# Minibinder variants against a Flavobacteriaceae lipocalin family protein

The target was a lipocalin family protein from Flavobacteriaceae.

Target sequence: MKQIIIVLSAFILLSCNQNHKKEDLLGTWDIVSSIDIETGEVEEFPESDEELLAEFKSDSLYLIENSNPTNVFSWRINRDTLFLNEADTVYIKELTADKLVVEYDFIGMIRLELKKRKQ

Starting binder sequence: NNYDPRESFGRRMFYIFFRKRVRRRGAEETIKILKKKPYSREKLETMAKLYILLYQNEGFEDFLIMYNYVMELLQ

The predicted pose of the binder on its target:
């Protein structure tokens, strides 16, 4: 009976909510697709087309189109939520070393997939 | 050149996506796409505002064609 209690305690500790870390967002990401969740409409952005990038610096997020920054946002993260300019709410659905999936509401829920740009 | 420091992330992404669609396909093919999946009135109103802005900024006639089509849907 003692070992069952130890195993259950370890399992409970492994059930913590995941929090995304700021450093995992840093760098340059290609925006590769968007999906309008309500309609199922998909737009894809092949890498051979016009560049559409999101660059996370320590305090600023840049949207870049054809090598030109077109927008700058302040950003911070809290758990699964990215706040842009302390106003726009973007939900992090997946974050790995090379993939970022976010969702946000702008006249319906939009899902973006981003791929980390390799040097 | 299209920079607006108070523009929301969602509005900016919406502008970019609809601009690329029309530039890539032209107005005729884009209209066929719109007919397959009816958009909400709010989304159509936003499209109209963005297409006339795109025409004013870039002069591409297909943006004006898109504006006129969306305005017909809104009537």
């Amino acid at each position: 009976m003692k070992q069952i209690i130890i195993v259950l305690s370890a399992f409970i500790l492994l059930s913590c909510n995941q929090n995304h870390k700021k450093e995992d967002l840093l760098g340059t990401w290609d925006i590769v697709s968007s999906i309008d969740i309500e309609t199922g409409e998909v737009e894809e952005f092949p890498e051979s087309d016009e560049e559409l990038l999101a660059e996370f610096k320590s305090d600023s997020l840049y949207l870049i189109e054809n090598s030109n920054p077109t927008n700058v946002f302040s950003w911070r993260i809290n758990r699964d939520t990215l706040f842009l300019n302390e106003a726009d709410t973007v939900y992090i659905k997946e974050l790995t070393a090379d993939k970022l999936v976010v969702e946000y509401d702008f006249i319906g829920m939009i899902r973006l997939e981003l791929k980390k740009r390799k040097q | 050149n299209n920079y607006d420091p108070r523009e929301s992330f969602g509005r900016r992404m919406f502008y970019i996506f609809f601009r690329k669609r029309v530039r890539r396909r032209g107005a005729e093919e884009t209209i066929k796409i719109l007919k397959k999946k009816p958009y909400s009135r709010e989304k159509l109103e936003t499209m109209a505002k963005l297409y006339i802005l795109l025409y004013q900024n870039e002069g591409f006639e297909d943006f004006l064609i898109m504006y006129n089509y969306v305005m017909e849907l809104l009537q």

All structures were computed rather than measured, so every effect on binding is a prediction.

## Helix 1 and the target's strands

Evaluated F9H, in helix 1. This binder was predicted to bind far more weakly than the starting sequence, which served as the working design. Binder F9 had rested against target L63, F73, L84, Y104 and L112, with a backbone hydrogen bond to target D88. The H9 variant could not be placed reliably on the target. Histidine is smaller and more polar than phenylalanine, and probably suited this hydrophobic pocket poorly. The change was dropped.

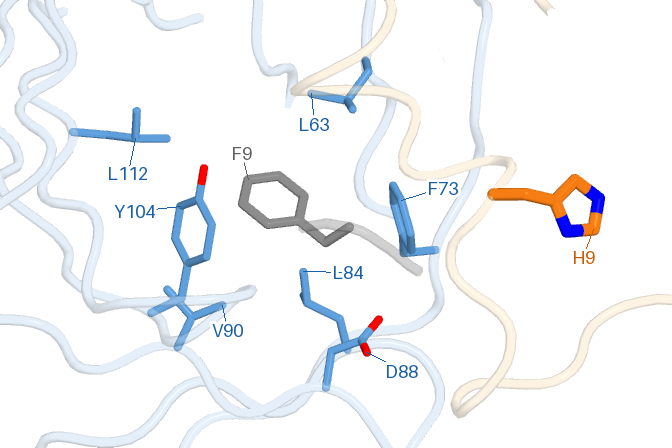
F9H laid onto the working design's pose, with the old side chain gray, the new one orange and target residues, including L63, F73, L84 and Y104, blue. Throughout, dashed lines are the polar contacts of just the one model drawn; the discussion ignores those that don't recur across predictions.

By the model's reckoning, the variant with Y3R in the opening loop and R12F in helix 1 was about as good a binder as the working design. Binder Y3 had leaned on target T70 and N71, whereas R3 found no lasting partner. Binder R12 had formed a salt bridge with target E65 and a hydrogen bond to N71; F12 lay against target I31 and L63 instead. The pose shifted, and binder M13 exchanged target L63 for I110 and L112. New hydrophobic packing may have offset the lost polar contacts. Neither change was kept.

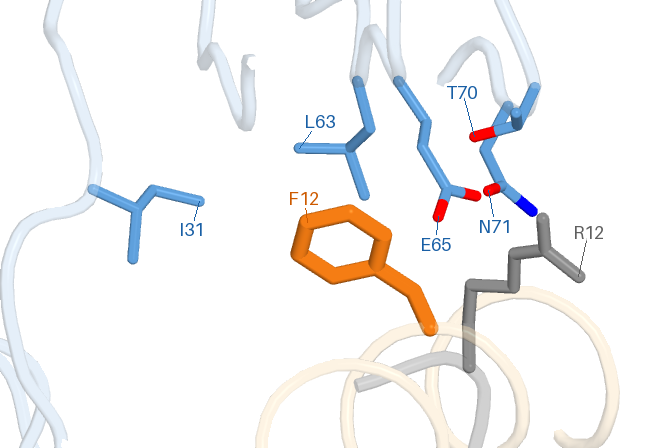
R12F with target I31, L63, E65, T70 and N71.

The F9Y change severely compromised predicted affinity and was discarded. No dependable pose emerged, so there were no new contacts to inspect. Tyrosine keeps the ring and adds only a hydroxyl, which suggested that the pocket around target L63, F73 and L84 had little room for a polar tip, or no partner for it.

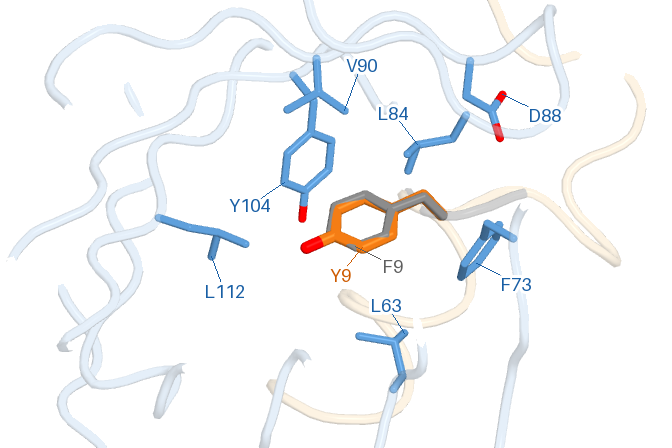
F9Y with target L63, F73, L84, Y104 and L112.

Logged F9L with R24M, both in helix 1, against the working design: predicted binding was far worse. The model found no convincing placement. Leucine is hydrophobic but lacks the broad ring that had filled the pocket. Methionine could not reproduce the salt bridge from binder R24 to target E43, or its hydrogen bond to the E44 backbone. Either loss could have mattered, and both changes were dropped.

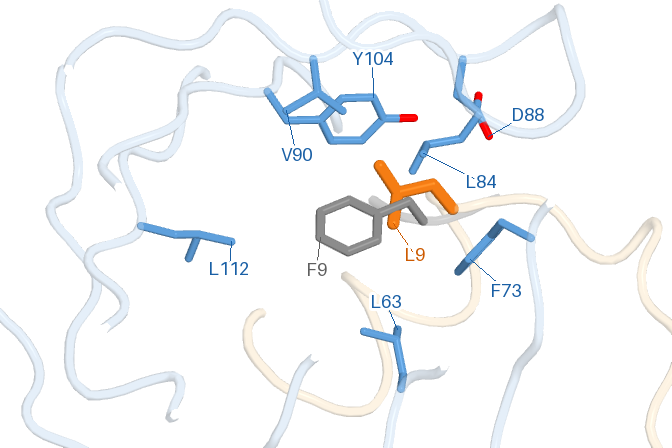
F9L with target L63, F73, L84, Y104 and L112.

## The binder's loops and helix 3

Tried S40M, in the loop before helix 3; the binder was now expected to bind the target less readily. Binder S40 had only grazed target I107, and M40 held no steady contact. Nearby, binder Y39 lost its hydrogen bond to target E41 and binder E42 left target I107, although binder K37 gained a salt bridge with target D36. The longer side chain may have rearranged the loop while contributing nothing itself. S40 stayed.

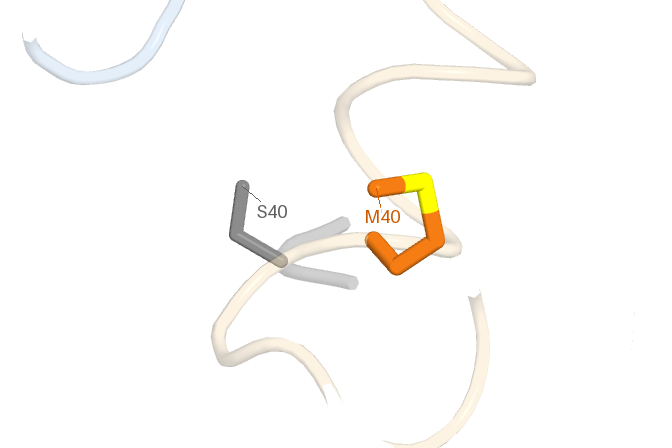
S40M, with the old binder laid onto the new pose and no target residue near enough to draw.

Evaluated S8Y, in the loop before helix 1, with E42R in helix 3. This binder was predicted to bind far more weakly than the working design. Binder S8 had brushed target F73, D88 and F106, while binder E42 had rested on target I107. The variant gave no trustworthy pose. Tyrosine might have crowded the pocket's rim, but the charge reversal at position 42 could also have been responsible. Neither was carried forward.

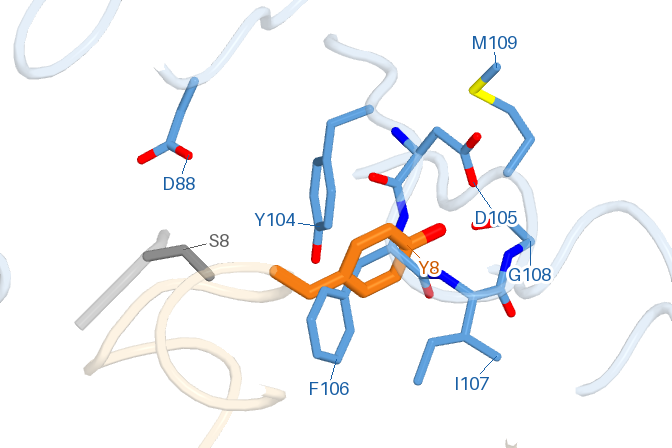
S8Y laid onto the working design's pose, with target D88, Y104, D105, F106 and I107.

## Along helices 1 and 3

The model rated the F9M and R24W variant a weaker binder than the working design, and it was set aside. Binder M9 still reached target F73, L84 and Y104, but lost L63, L112 and the backbone hydrogen bond to D88. Binder W24 had no stable partner, where arginine had engaged target E43 and E44. Flexible methionine seemed to be only a partial substitute for the ring, though its cost could not be separated from that of the lost salt bridge.

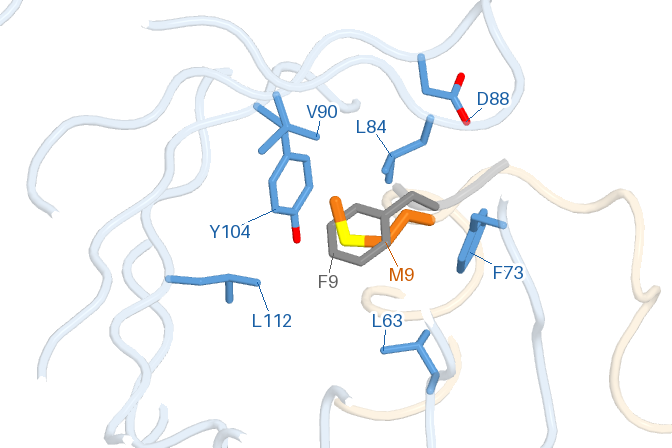
F9M with target L63, F73, L84, D88, Y104 and L112.

Together, R12M in helix 1 and T46K in helix 3 compromised predicted affinity. Binder M12 lay against target T70 and N71, without arginine's salt bridge to E65 or hydrogen bond to N71. Binder K46 touched target F106 and I107 as threonine had, but brought a charge to that hydrophobic loop. Elsewhere, binder K20 paired with target E65, while binder R21 lost its salt bridge to target E41. Either change could have done the harm, and neither was kept.

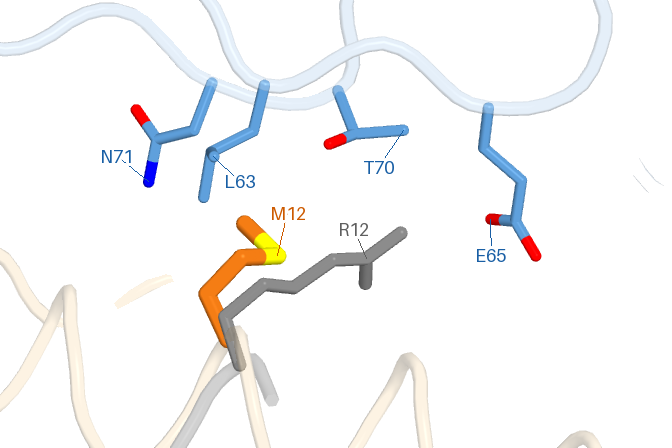
R12M with target L63, E65, T70 and N71.

Logged R11G, in helix 1, against the working design: predicted binding was far better. Binder R11 had leaned on target F106, which G11 hardly reached. Binder R6 gained a backbone hydrogen bond to target N71, and binder R12 settled against target L63 and T70. Meanwhile, the salt bridges from binder R12 to target E65 and from binder R21 to target E41 disappeared. Glycine usually destabilizes a helix, and these exchanges did not fully explain so large a gain. Removing a long, charged side chain beside F106 may have let the helix seat more comfortably. R11G entered the working design.

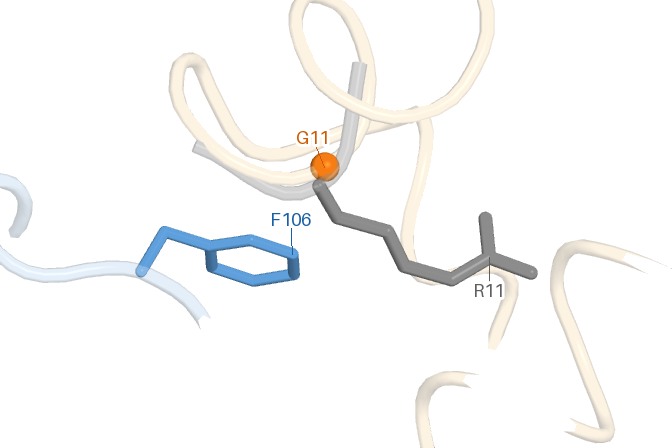
R11G beside target F106.

Tried R12G on this new background; the binder was now expected to bind less readily. Binder R12 had lain across target L63, T70 and N71 and hydrogen-bonded to N71, whereas G12 only skimmed N71. Lost packing was a plausible cause, and a run of glycines at positions 10 to 12 may also have loosened the helix. R12 was retained.

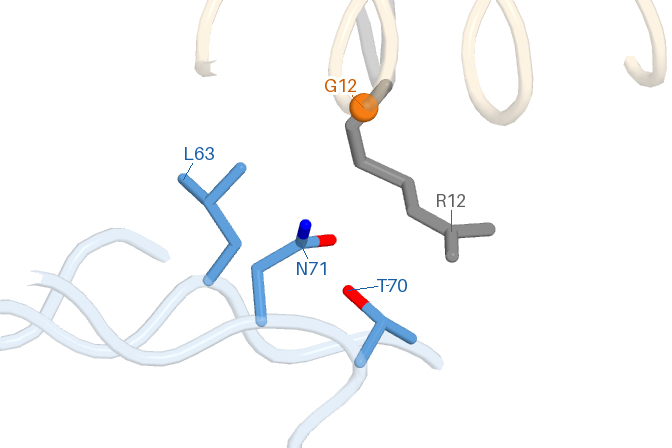
R12G with target L63, T70 and N71.

Evaluated F9L with R25N, at opposite ends of helix 1. This binder was predicted to bind far more weakly than the working design. Binder L9 kept target L63, L84 and Y104, but gave up F73, V90, L112 and the backbone hydrogen bond to D88. Binder R25 had formed a salt bridge with target E41, while the shorter, neutral N25 made no lasting contact. The pose also moved. Leucine appeared to underfill the pocket, although it was never tested alone. Both changes were dropped.

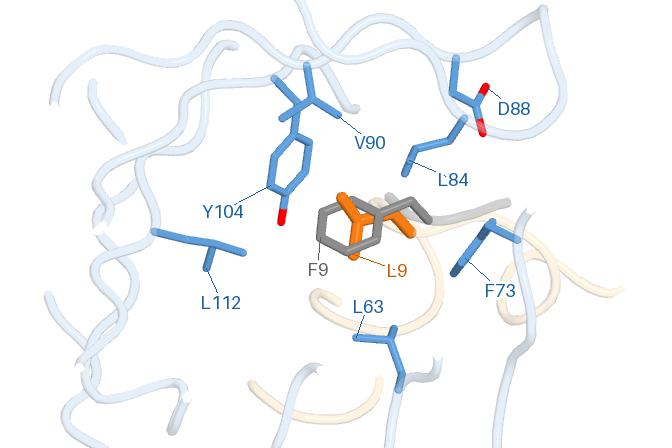
F9L with target L63, F73, L84, V90, Y104 and L112.

The T46L change in helix 3 sharply reduced predicted affinity and was not kept. Binder L46 met target F106 and I107, just as T46 had, so the local contacts did not explain the drop. Farther away, binder R6 lost its backbone hydrogen bond to target N71, and binder R12 came off target L63 and T70. These contacts had arrived with R11G, and the bulkier leucine may have disturbed that seating from across the interface.

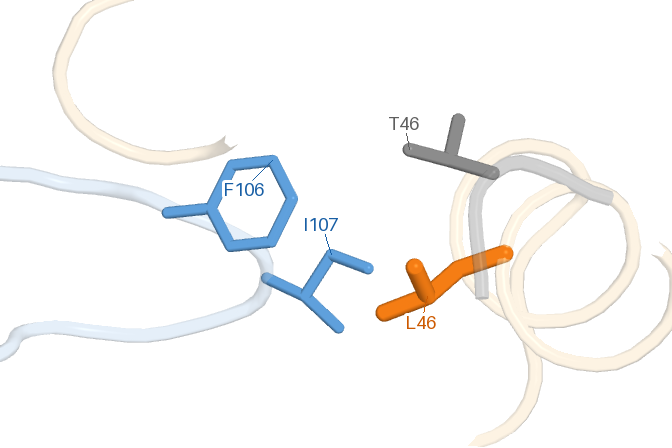
T46L with target F106 and I107.

Logged M13Y, in helix 1, against the working design: predicted binding was far worse. Binder M13 had fitted among target I31, L52, L63, Y104 and L112, and Y13 lost L52 and Y104. In the shifted pose, binder R12 regained its salt bridge to target E65, while binder R25 lost its own to target E41. A rigid ring probably could not follow this surface as methionine had. M13 stayed.

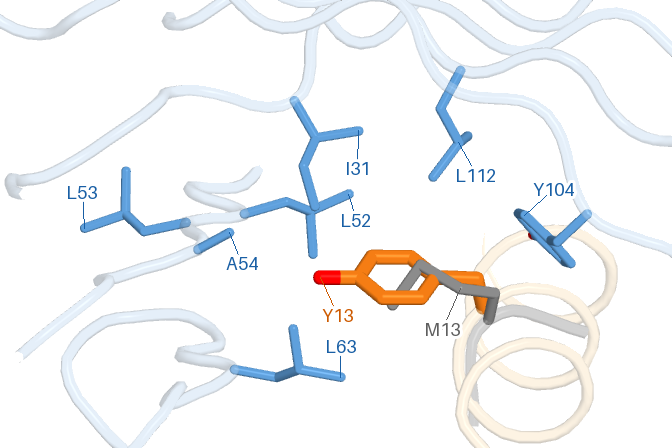
M13Y with target I31, L52, L63, Y104 and L112.

## Helix 1 and the binder's loops

Tried S8L with M13I; the binder was now expected to bind much less readily. The model could not settle on a pose. Leucine added bulk where binder S8 had lightly touched target F73, D88 and F106. Isoleucine, which branches close to the backbone, may have lacked the reach of binder M13 across the target's hydrophobic strands. Their effects could not be separated, and both were discarded.

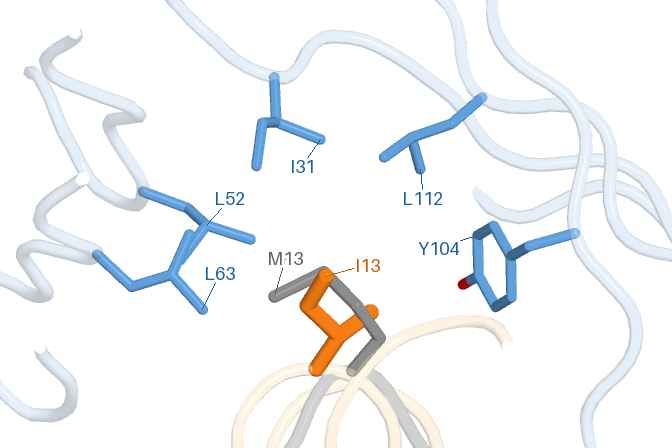
M13I laid onto the working design's pose, with target I31, L52, L63, Y104 and L112.

Evaluated K37L, in the loop after helix 2. This binder was predicted to bind more weakly than the working design. Binder K37 had formed salt bridges with target D36 and E38 and rested against E38 and T39; L37 touched only target E41. Binder R21 also replaced R25 as a salt-bridge partner of that glutamate. An uncharged side chain seemed a poor match for this acidic edge, and K37 was retained.

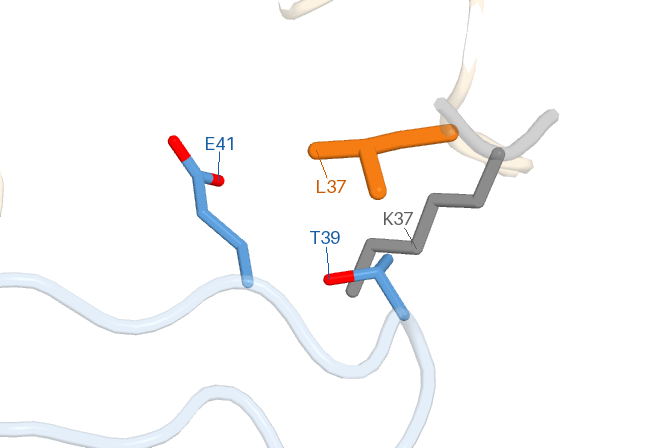
K37L, with the old binder laid onto the new pose, beside target T39 and E41.

By the model's reckoning, the G10L variant in helix 1 was a far weaker binder than the working design. Binder G10 had scarcely touched target Y104 and F106, whereas L10 pressed against both and against D88. Its neighbor F9, however, lost target V90 and Y104 and picked up L61. Leucine appeared to gain its contacts by displacing the ring within the pocket. The change was dropped.

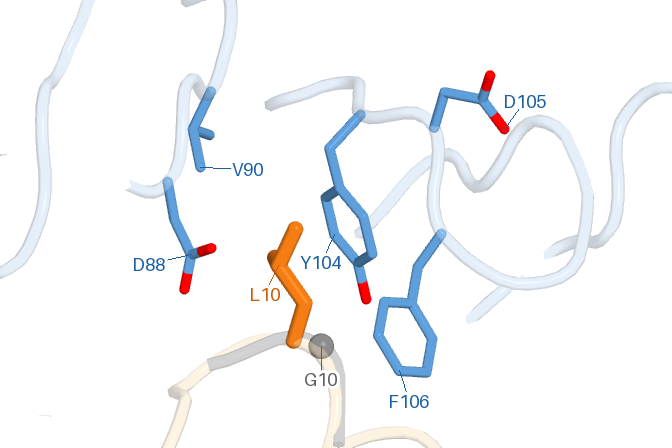
G10L with target D88, V90, Y104, D105 and F106.

Together, F14A and F17I in helix 1 boosted predicted affinity. Binder A14 kept target F106 but released I107, and binder I17 kept target S34 but released F45 and L112. Binder F18 now reached target I107, and binder R24 hydrogen-bonded to the backbone of target V42. Other contacts went, including the backbone hydrogen bond from binder F9 to target D88, so the contacts alone did not account for the gain. Smaller side chains may have eased the helix's fit, but neither change could be credited alone. Both entered the working design.

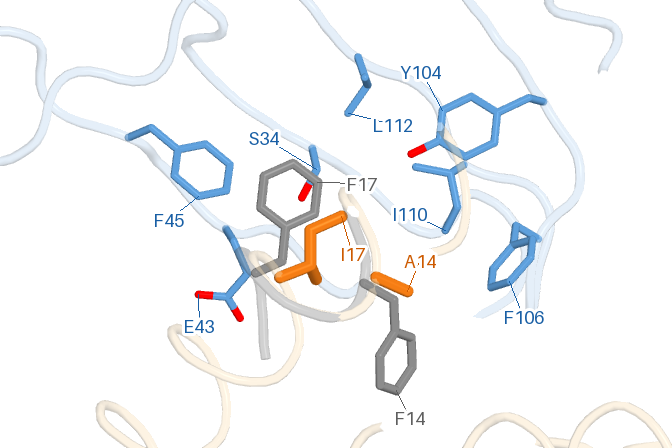
F14A and F17I with target S34, F45, F106 and L112.

## The whole interface

The best design overall carried R11G, F14A and F17I. It was predicted to bind far better than the start, and its interface was modeled with confidence.

Final binder sequence: NNYDPRESFGGRMAYIIFRKRVRRRGAEETIKILKKKPYSREKLETMAKLYILLYQNEGFEDFLIMYNYVMELLQ

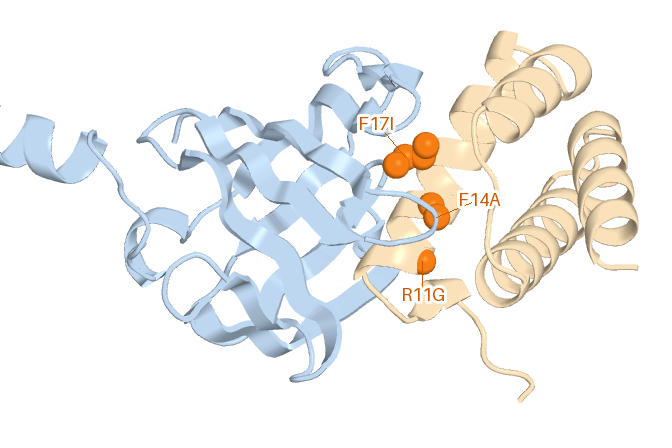
The final complex, with the target pale blue, the binder pale orange and the side chains that differ from the start as orange spheres.

The predictions favored a hydrophobic center built on helix 1. Binder F9 occupied the pocket formed by target F73, L84, V90, Y104 and L112, and every variant that replaced it fared worse, although only histidine and tyrosine were tested alone. Beside it, flexible M13 covered target I31, L63 and L112 and was preferred to tyrosine. Binder position 12 favored a substantial side chain: arginine lay along target L63, T70 and N71, phenylalanine was tolerated alongside Y3R, and glycine cost predicted affinity.

Around that center, the predictions favored positive charge facing the target's acidic residues. Binder R21, R24 and R25 paired with target E41 or E43, binder R19 with target E65, binder K37 with target E38, and binder K43 with target D105. Of these, only K37 was tested alone.

Near target F106 and I107, the modeled preference was for small binder residues: glycine at 10 and 11, threonine at 46, and alanine at 14 when paired with isoleucine at 17. The predictions argued against polar rings at position 9, added bulk at 10 or 46, methionine at 40, and removal of the charge at 37.